Researcher: The target is a dUTPase from Liquorilactobacillus: MLSLVQQAQLAQSKAQGEIDPQKRLPQEYAELQQKLAALFANLKQTDATTTFRAYQATLAAFLTIALNYKWGYQLLIDQKLEKKLNQQQLKVSTEQVYLTLVELLSRSYQEKNQAAFVHAWHIFIKFGLTDLKINFTKILSQLA

The starting design is a 90-residue minibinder: SNELTEEEYEEASDLMLIFGDDLGKLAEKYDTPEINYKEAKYMIYRLIKFYRETSSPGAKLYALAAIEGLVQFFPFPEKEIKAFEKELNQ

The two are predicted to dock like this:
């Protein structure tokens, strides 16, 4: 029942986005939330290959929103920032990482808040680097 | 009492994940299964309120996606899930 309502609302949002790219943003944020939920649920199962694919899908969903808003420059990770993000593991539970990402993405969407989006992006990248040990050279070559 | 004010709690929660080194000490006090469960529940009810108050189909779609993710990840009993569904339909 809930899934059918979501599917109908998703189709309506997508059709509006074909006329005006900014109208795709609600669907893009919804897809990001869905990919994020799938990633975090998968972490409970400890399958590294599935985790890598889920992380990659979530990364692509972040970039889709950034491209729509033309925020791509703000998501660049230079060497100084990468070193800072990669210093040590996040000292919080996976539950708190997920909650904080949901909160920041909600703020980003509801307020059209670039800083909240970039903040969520940095947490997501740090989580991948230090906690999941994601190889970003490999992941980015596969997205290109 | 060593309890944080509501404003301090929100600030600590927002800052806990910027760069783990700077905030790890605060996380130790407030990053427990019990607090995280309550925080998730609070977030769900805020998203339900947003869902009900907006006239935008797209905003409703976003809220449902965020709620579904939180319900999928946290171990809410069926009684609470039914309560969320009831609130969504008012």
């Amino acid at each position: 029942m809930l899934s059918l309502v979501q599917q109908a609302q998703l189709a309506q949002s997508k059709a509006q986005g074909e006329i005006d790219p900014q109208k795709r943003l609600p669907q893009e944020y919804a897809e990001l939330q869905q990919k994020l939920a799938a990633l975090f649920a998968n972490l409970k199962q400890t399958d590294a290959t599935t985790t890598f694919r889920a992380y990659q899908a979530t990364l692509a969903a972040f970039l889709t929103i950034a491209l729509n808003y033309k925020w791509g420059y703000q998501l660049l990770i230079d060497q100084k920032l990468e070193k800072k993000l990669n210093q040590q593991q996040l000292k919080v539970s996976t539950e708190q990482v997920y909650l904080t990402l949901v909160e920041l993405l909600s703020r980003s969407y509801q307020e059209k808040n670039q800083a909240a989006f970039v903040h969520a992006w940095h947490i997501f990248i740090k989580f991948g680097l230090t906690d999941l040990k994601i190889n970003f050279t490999k992941i980015l070559s596969q997205l290109a | 009492s060593n309890e944080l004010t509501e404003e301090e709690y929100e600030e600590a929660s927002d800052l806990m994940l910027i760069f783990g080194d700077d905030l790890g000490k605060l996380a130790e006090k407030y990053d427990t299964p019990e607090i995280n469960y309550k925080e998730a529940k609070y977030m769900i009810y805020r998203l339900i309120k947003f869902y009900r108050e907006t006239s935008s189909p797209g905003a409703k779609l976003y809220a449902l996606a965020a709620i579904e993710g939180l319900v999928q990840f946290f171990p809410f009993p069926e009684k609470e899930i039914k309560a969320f569904e009831k609130e969504l339909n008012q």

Where do they meet?

Modeller: Mostly along target helices. Binder helices 3 and 4 cover the target's Tyr98, Leu99, Val102 and Tyr109, with helix 4 also reaching Ala30, Gln33 and Phe40. Binder loops meet the target loop from Gln88 to Ser93. All structures and binding effects here are computed rather than measured.

Researcher: Does predicted binding rise after G58L?

Modeller: No, it falls sharply. Gly58, in binder helix 4, only grazes the target's Pro26 and Tyr109. Leucine presses against Pro26, the pose shifts, and binder Tyr62 loses its hydrogen bond to target Gln33. The added bulk probably pushes the helix out of place.

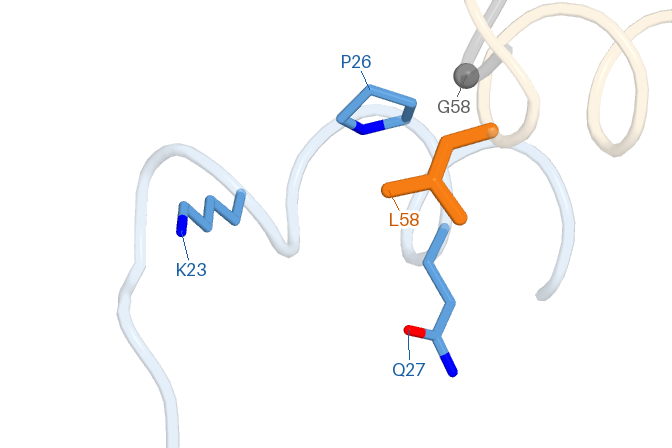
G58L beside target Lys23, Pro26 and Gln27, with the old side chain gray, the new one orange and target residues blue. In every panel, a dashed line is a polar contact in that particular model; the text counts only contacts that most of the models share.

Researcher: Does D21S improve binding?

Modeller: No, it makes predicted binding far worse. Asp21, in a binder loop, hydrogen-bonds to target Gln88. Serine makes no lasting contact and the binder moves, suggesting that the shorter side chain cannot reach.

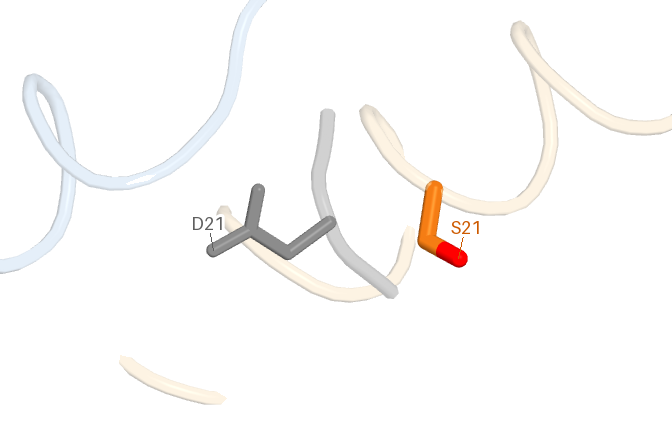
D21S, with the old binder laid onto the new pose and no target residue near enough to draw.

Researcher: Is N36S a favourable change?

Modeller: It is predicted to be neutral. Asn36, in binder helix 3, hydrogen-bonds to target Ser93 and rests against Glu95 and Leu99. Serine bonds to target Gln96 instead, as does binder Glu39, so new polar contacts may offset the losses. The starting design remains the current lead.

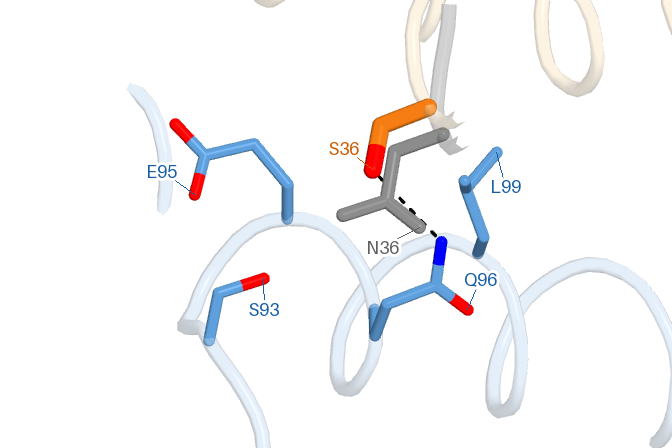
N36S with target Ser93, Glu95, Gln96 and Leu99.

Researcher: Would K60Q+G69F make binding worse or better?

Modeller: Far worse, by prediction. In binder helix 4, Lys60 has no steady partner, while Gly69's backbone hydrogen-bonds to target Tyr98. The candidate cannot be placed reliably. A phenyl ring may not fit where the backbone comes so close, but the two changes cannot be separated.

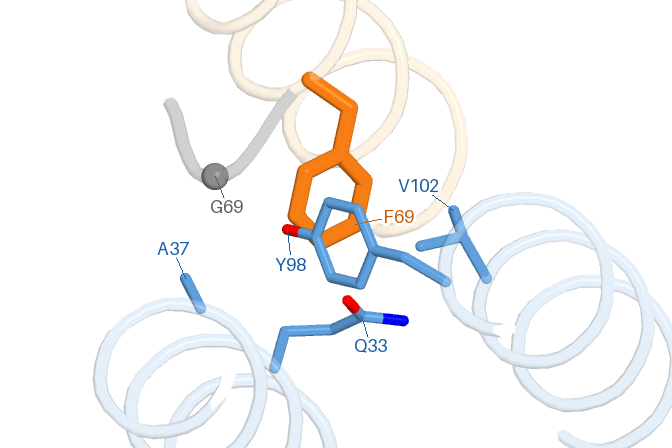
G69F laid onto the earlier pose, with target Gln33, Ala37, Tyr98 and Val102.

Researcher: How is binding affected by D31E+P57V?

Modeller: Negatively, in the prediction. In a binder loop, Glu31 keeps aspartate's hydrogen bonds to target Ser93 but loses the packing against Val92. Binder Asp21 also loses its bond to target Gln88. Position 57, in helix 4, makes no consistent contact either way. The longer acid may fit less snugly, or replacing proline may alter the helix.

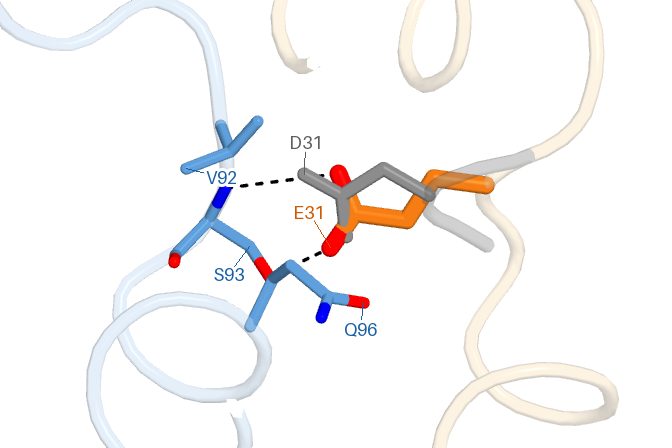
D31E with target Val92, Ser93 and Gln96.

Researcher: Does binding rise after L17I?

Modeller: No, predicted binding stays flat. This helix 1 residue trades target Ile123 for Leu85, and binder Asp14 gains a salt bridge to target Lys84. One hydrophobic contact seems to substitute for another, and the change is not kept.

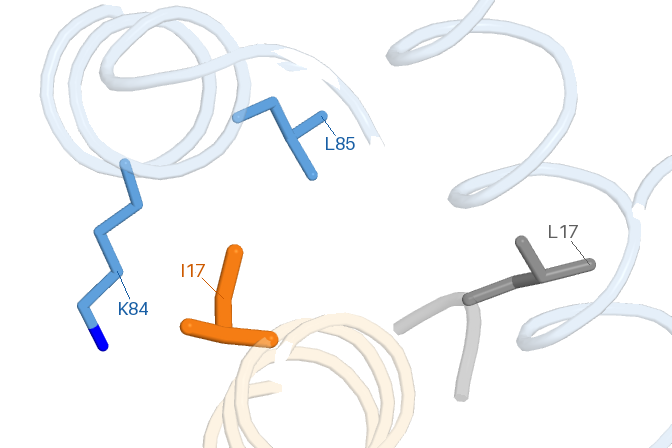
L17I near target Lys84 and Leu85, with the old binder laid onto the new pose.

Researcher: Does M16L+Q72A improve binding?

Modeller: Yes, predicted binding improves, and this becomes the current lead. Met16, in binder helix 1, has no stable contact, whereas leucine meets target His119 in a shifted pose. In helix 4, alanine gives up Gln72's faint contact with target Ala37 and Ala41. Either the new packing or the trimmed side chain could be responsible.

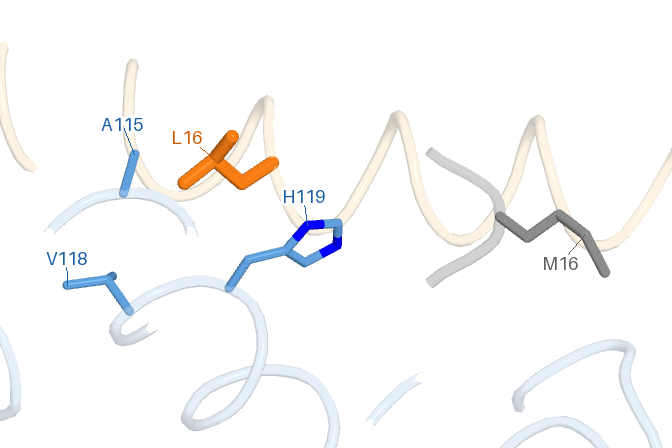
M16L near target Ala115, Val118 and His119, with the old binder laid onto the new pose.

Researcher: Is L70F favourable on that background?

Modeller: No, it is predicted to be strongly unfavourable. Leu70, in binder helix 4, nestles against target Tyr98 and Val102. With phenylalanine no trustworthy pose emerges, perhaps because this hydrophobic patch cannot accommodate a larger, rigid ring.

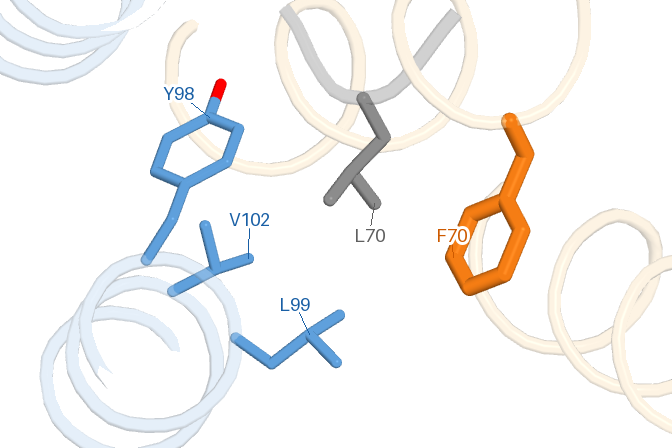
L70F laid onto the earlier pose, with target Tyr98, Leu99 and Val102.

Researcher: Would E10M+R46E be worse or better?

Modeller: Much worse for modelled binding. Met10, in binder helix 1, gains a contact with target Arg107 that glutamate lacks, but helix 3 loses Arg46's salt bridge to target Glu103, and the pose moves. Repulsion between the two acids is plausible, though neither change is isolated.

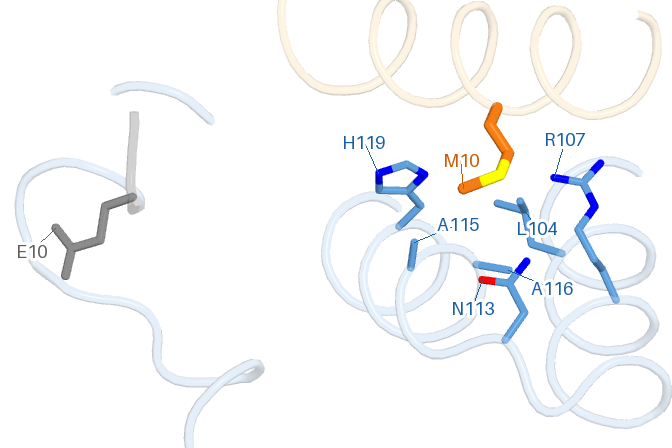
E10M near target Leu104, Arg107 and His119, with the old binder laid onto the new pose.

Researcher: How does M43L affect binding?

Modeller: Very negatively, as computed. Met43, in binder helix 3, spans target Leu99, Val102 and Glu103. Leucine retains only Val102, and the binder shifts. Methionine's flexible reach appears to matter more than hydrophobicity alone.

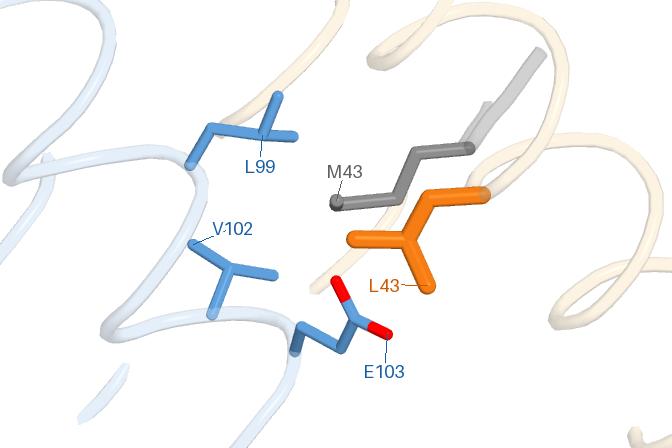
M43L with target Leu99, Val102 and Glu103.

Researcher: Does binding rise with G58S?

Modeller: No, it is predicted to fall steeply. Serine sits against target Pro26, which glycine merely brushes. Since even this small side chain fares badly, as leucine does, there is probably very little room.

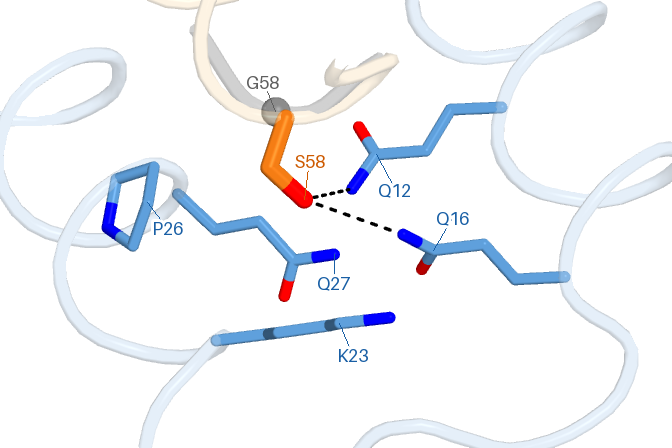
G58S with target residues including Lys23, Pro26 and Gln27.

Researcher: Does D21N+E68L improve binding?

Modeller: No, expected binding is far worse. In the current lead, loop residue Asp21 only skims target Gln88, and Glu68 in helix 4 has no regular partner. The candidate removes two negative charges and has no dependable pose. The contacts do not explain the loss.

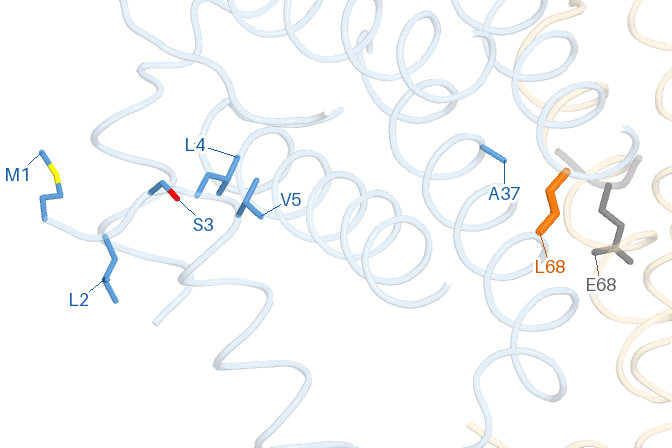
E68L with target Met1 through Val5 and Ala37.

Researcher: Is E39M a favourable change?

Modeller: Yes, it is predicted to be favourable, and it joins the current lead. Both side chains lie against target Leu99 from binder helix 3, though the pose adjusts. Methionine likely suits that nonpolar neighbour better than a charged group, which is costly to shield from water.

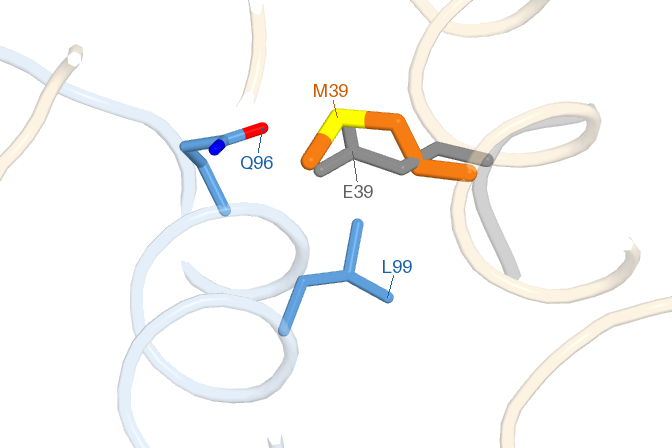
E39M with target Gln96 and Leu99.

Researcher: Would F50L make binding worse or better?

Modeller: Neither, by prediction. Phe50, in binder helix 3, leans on target Tyr109 and Gln110, while leucine hardly reaches Gln110. That packing apparently contributes little, but the current lead keeps phenylalanine.

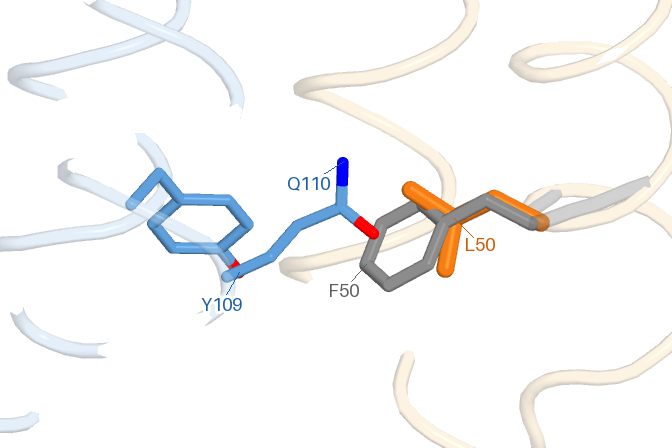
F50L with target Tyr109 and Gln110.

Researcher: How is binding affected by F73V?

Modeller: Predicted binding hardly moves, so Phe73 stays. From binder helix 4, it contacts target Phe40, Lys44, Glu95 and Tyr98. Valine keeps Phe40 and Tyr98 and adds Ala37 and Ala41, while binder Leu70 gains a backbone hydrogen bond to Tyr98. These gains may compensate for the lost ring.

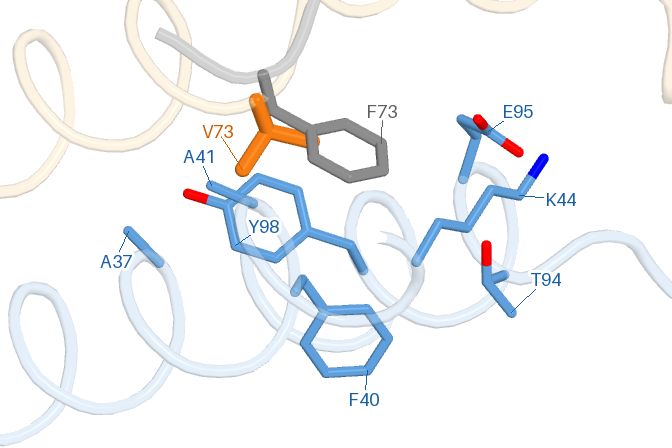
F73V with target Ala37, Phe40, Ala41, Lys44, Glu95 and Tyr98.

Researcher: Does binding rise after G58I?

Modeller: No, modelled binding drops heavily. Isoleucine meets target Pro26 and Gln27, yet fares like leucine and serine. Added contact here likely reflects crowding, with glycine allowing a closer approach.

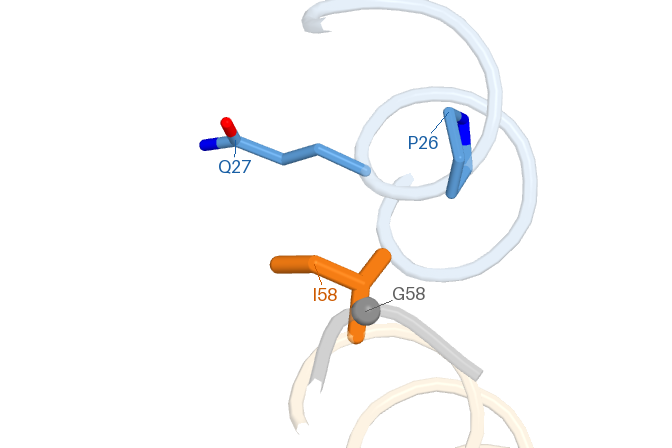
G58I with target Pro26 and Gln27.

Researcher: Does R46H improve binding?

Modeller: No, predicted binding worsens. Histidine loses arginine's salt bridge to target Glu103, although binder Asp14 gains one with target Arg107. Shorter and mostly uncharged, histidine seems unable to replace arginine, consistent with the earlier candidate carrying glutamate here.

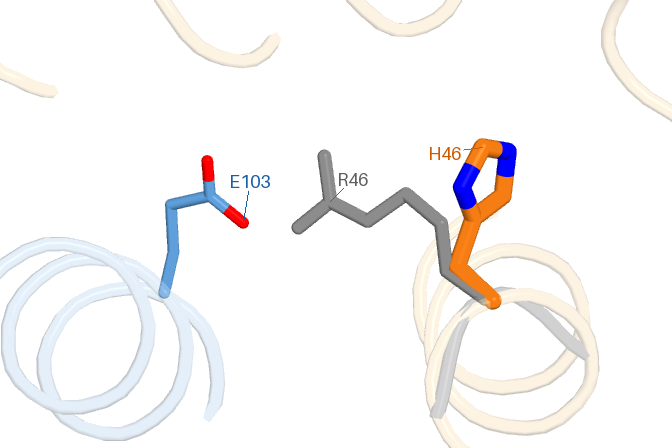
R46H with target Glu103.

Researcher: Is L16M favourable?

Modeller: Yes, the prediction favours it, making this the current lead. Binder Leu16 now lies against target Gln96, whereas the restored methionine reaches Thr100 and Glu103. Binder Ser13 gains hydrogen bonds to target Glu103 and Arg107, while binder Arg46 loses its salt bridge. Better seating of helix 1 may outweigh that loss. Met16 has no steady contact in the starting design, so its value seems to depend on its surroundings.

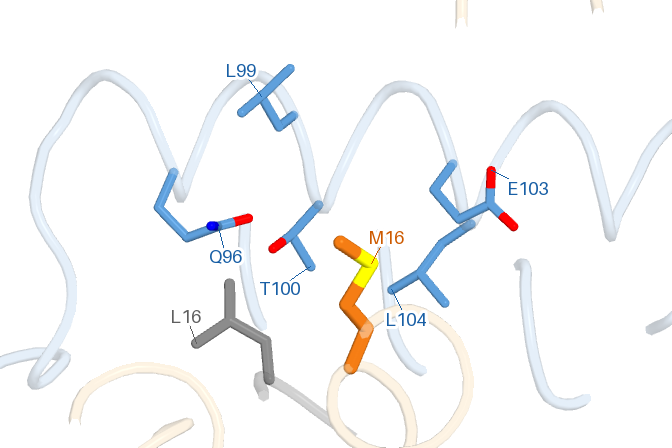
L16M near target Gln96, Thr100 and Glu103, with the old binder laid onto the new pose.

Researcher: Would S13E+M16T be worse or better?

Modeller: Worse, as computed. Binder Glu13 loses serine's hydrogen bonds to target Glu103 and Arg107, and binder Thr16 exchanges methionine's packing for a glancing contact with target Ile123. Binder Tyr9 and Leu17 lose contacts too. Helix 1 appears to loosen, though either change could cause that.

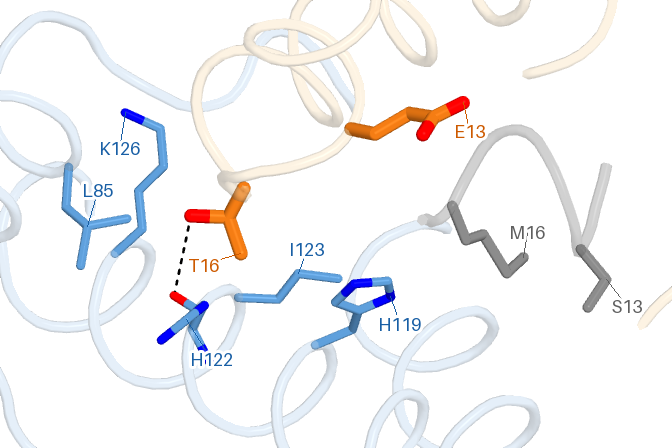
S13E+M16T near target His119, His122 and Ile123, with the old binder laid onto the new pose.

Researcher: Which design is best overall?

Modeller: The one carrying E39M+Q72A, with position 16 back at methionine. Its predicted binding is far better than the starting design's, and its interface is confidently modelled: SNELTEEEYEEASDLMLIFGDDLGKLAEKYDTPEINYKMAKYMIYRLIKFYRETSSPGAKLYALAAIEGLVAFFPFPEKEIKAFEKELNQ

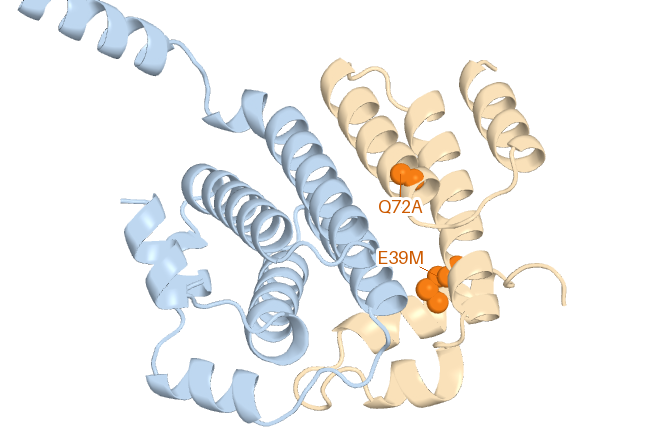
The final complex, with the target pale blue, the binder pale orange and the side chains changed by E39M+Q72A as orange spheres.

Researcher: What does this target want from a binder?

Modeller: The predictions favour nonpolar cover over target Tyr98, Leu99 and Val102, supplied by flexible methionines at binder positions 39 and 43 and leucine at 70. They favour glycine at 58, and possibly at 69, where helix 4 approaches closely. Binder Ala72 belongs to the best design, but its own contribution is never isolated.

Around that core, they favour polar partners: binder Asp31 for target Ser93, and binder Ser13 for target Glu103 and Arg107, with binder Met16 packed alongside. Binder Asp21 and Arg46 fare better than their replacements, although neither holds a steady contact in the final pose. Binder positions 17, 36, 50 and 73 tolerate the changes tried.

The predictions argue against any of the tried side chains at 58, leucine at 43, an aromatic ring at 70 and, less certainly, a ring at 69 or an acid facing target Glu103.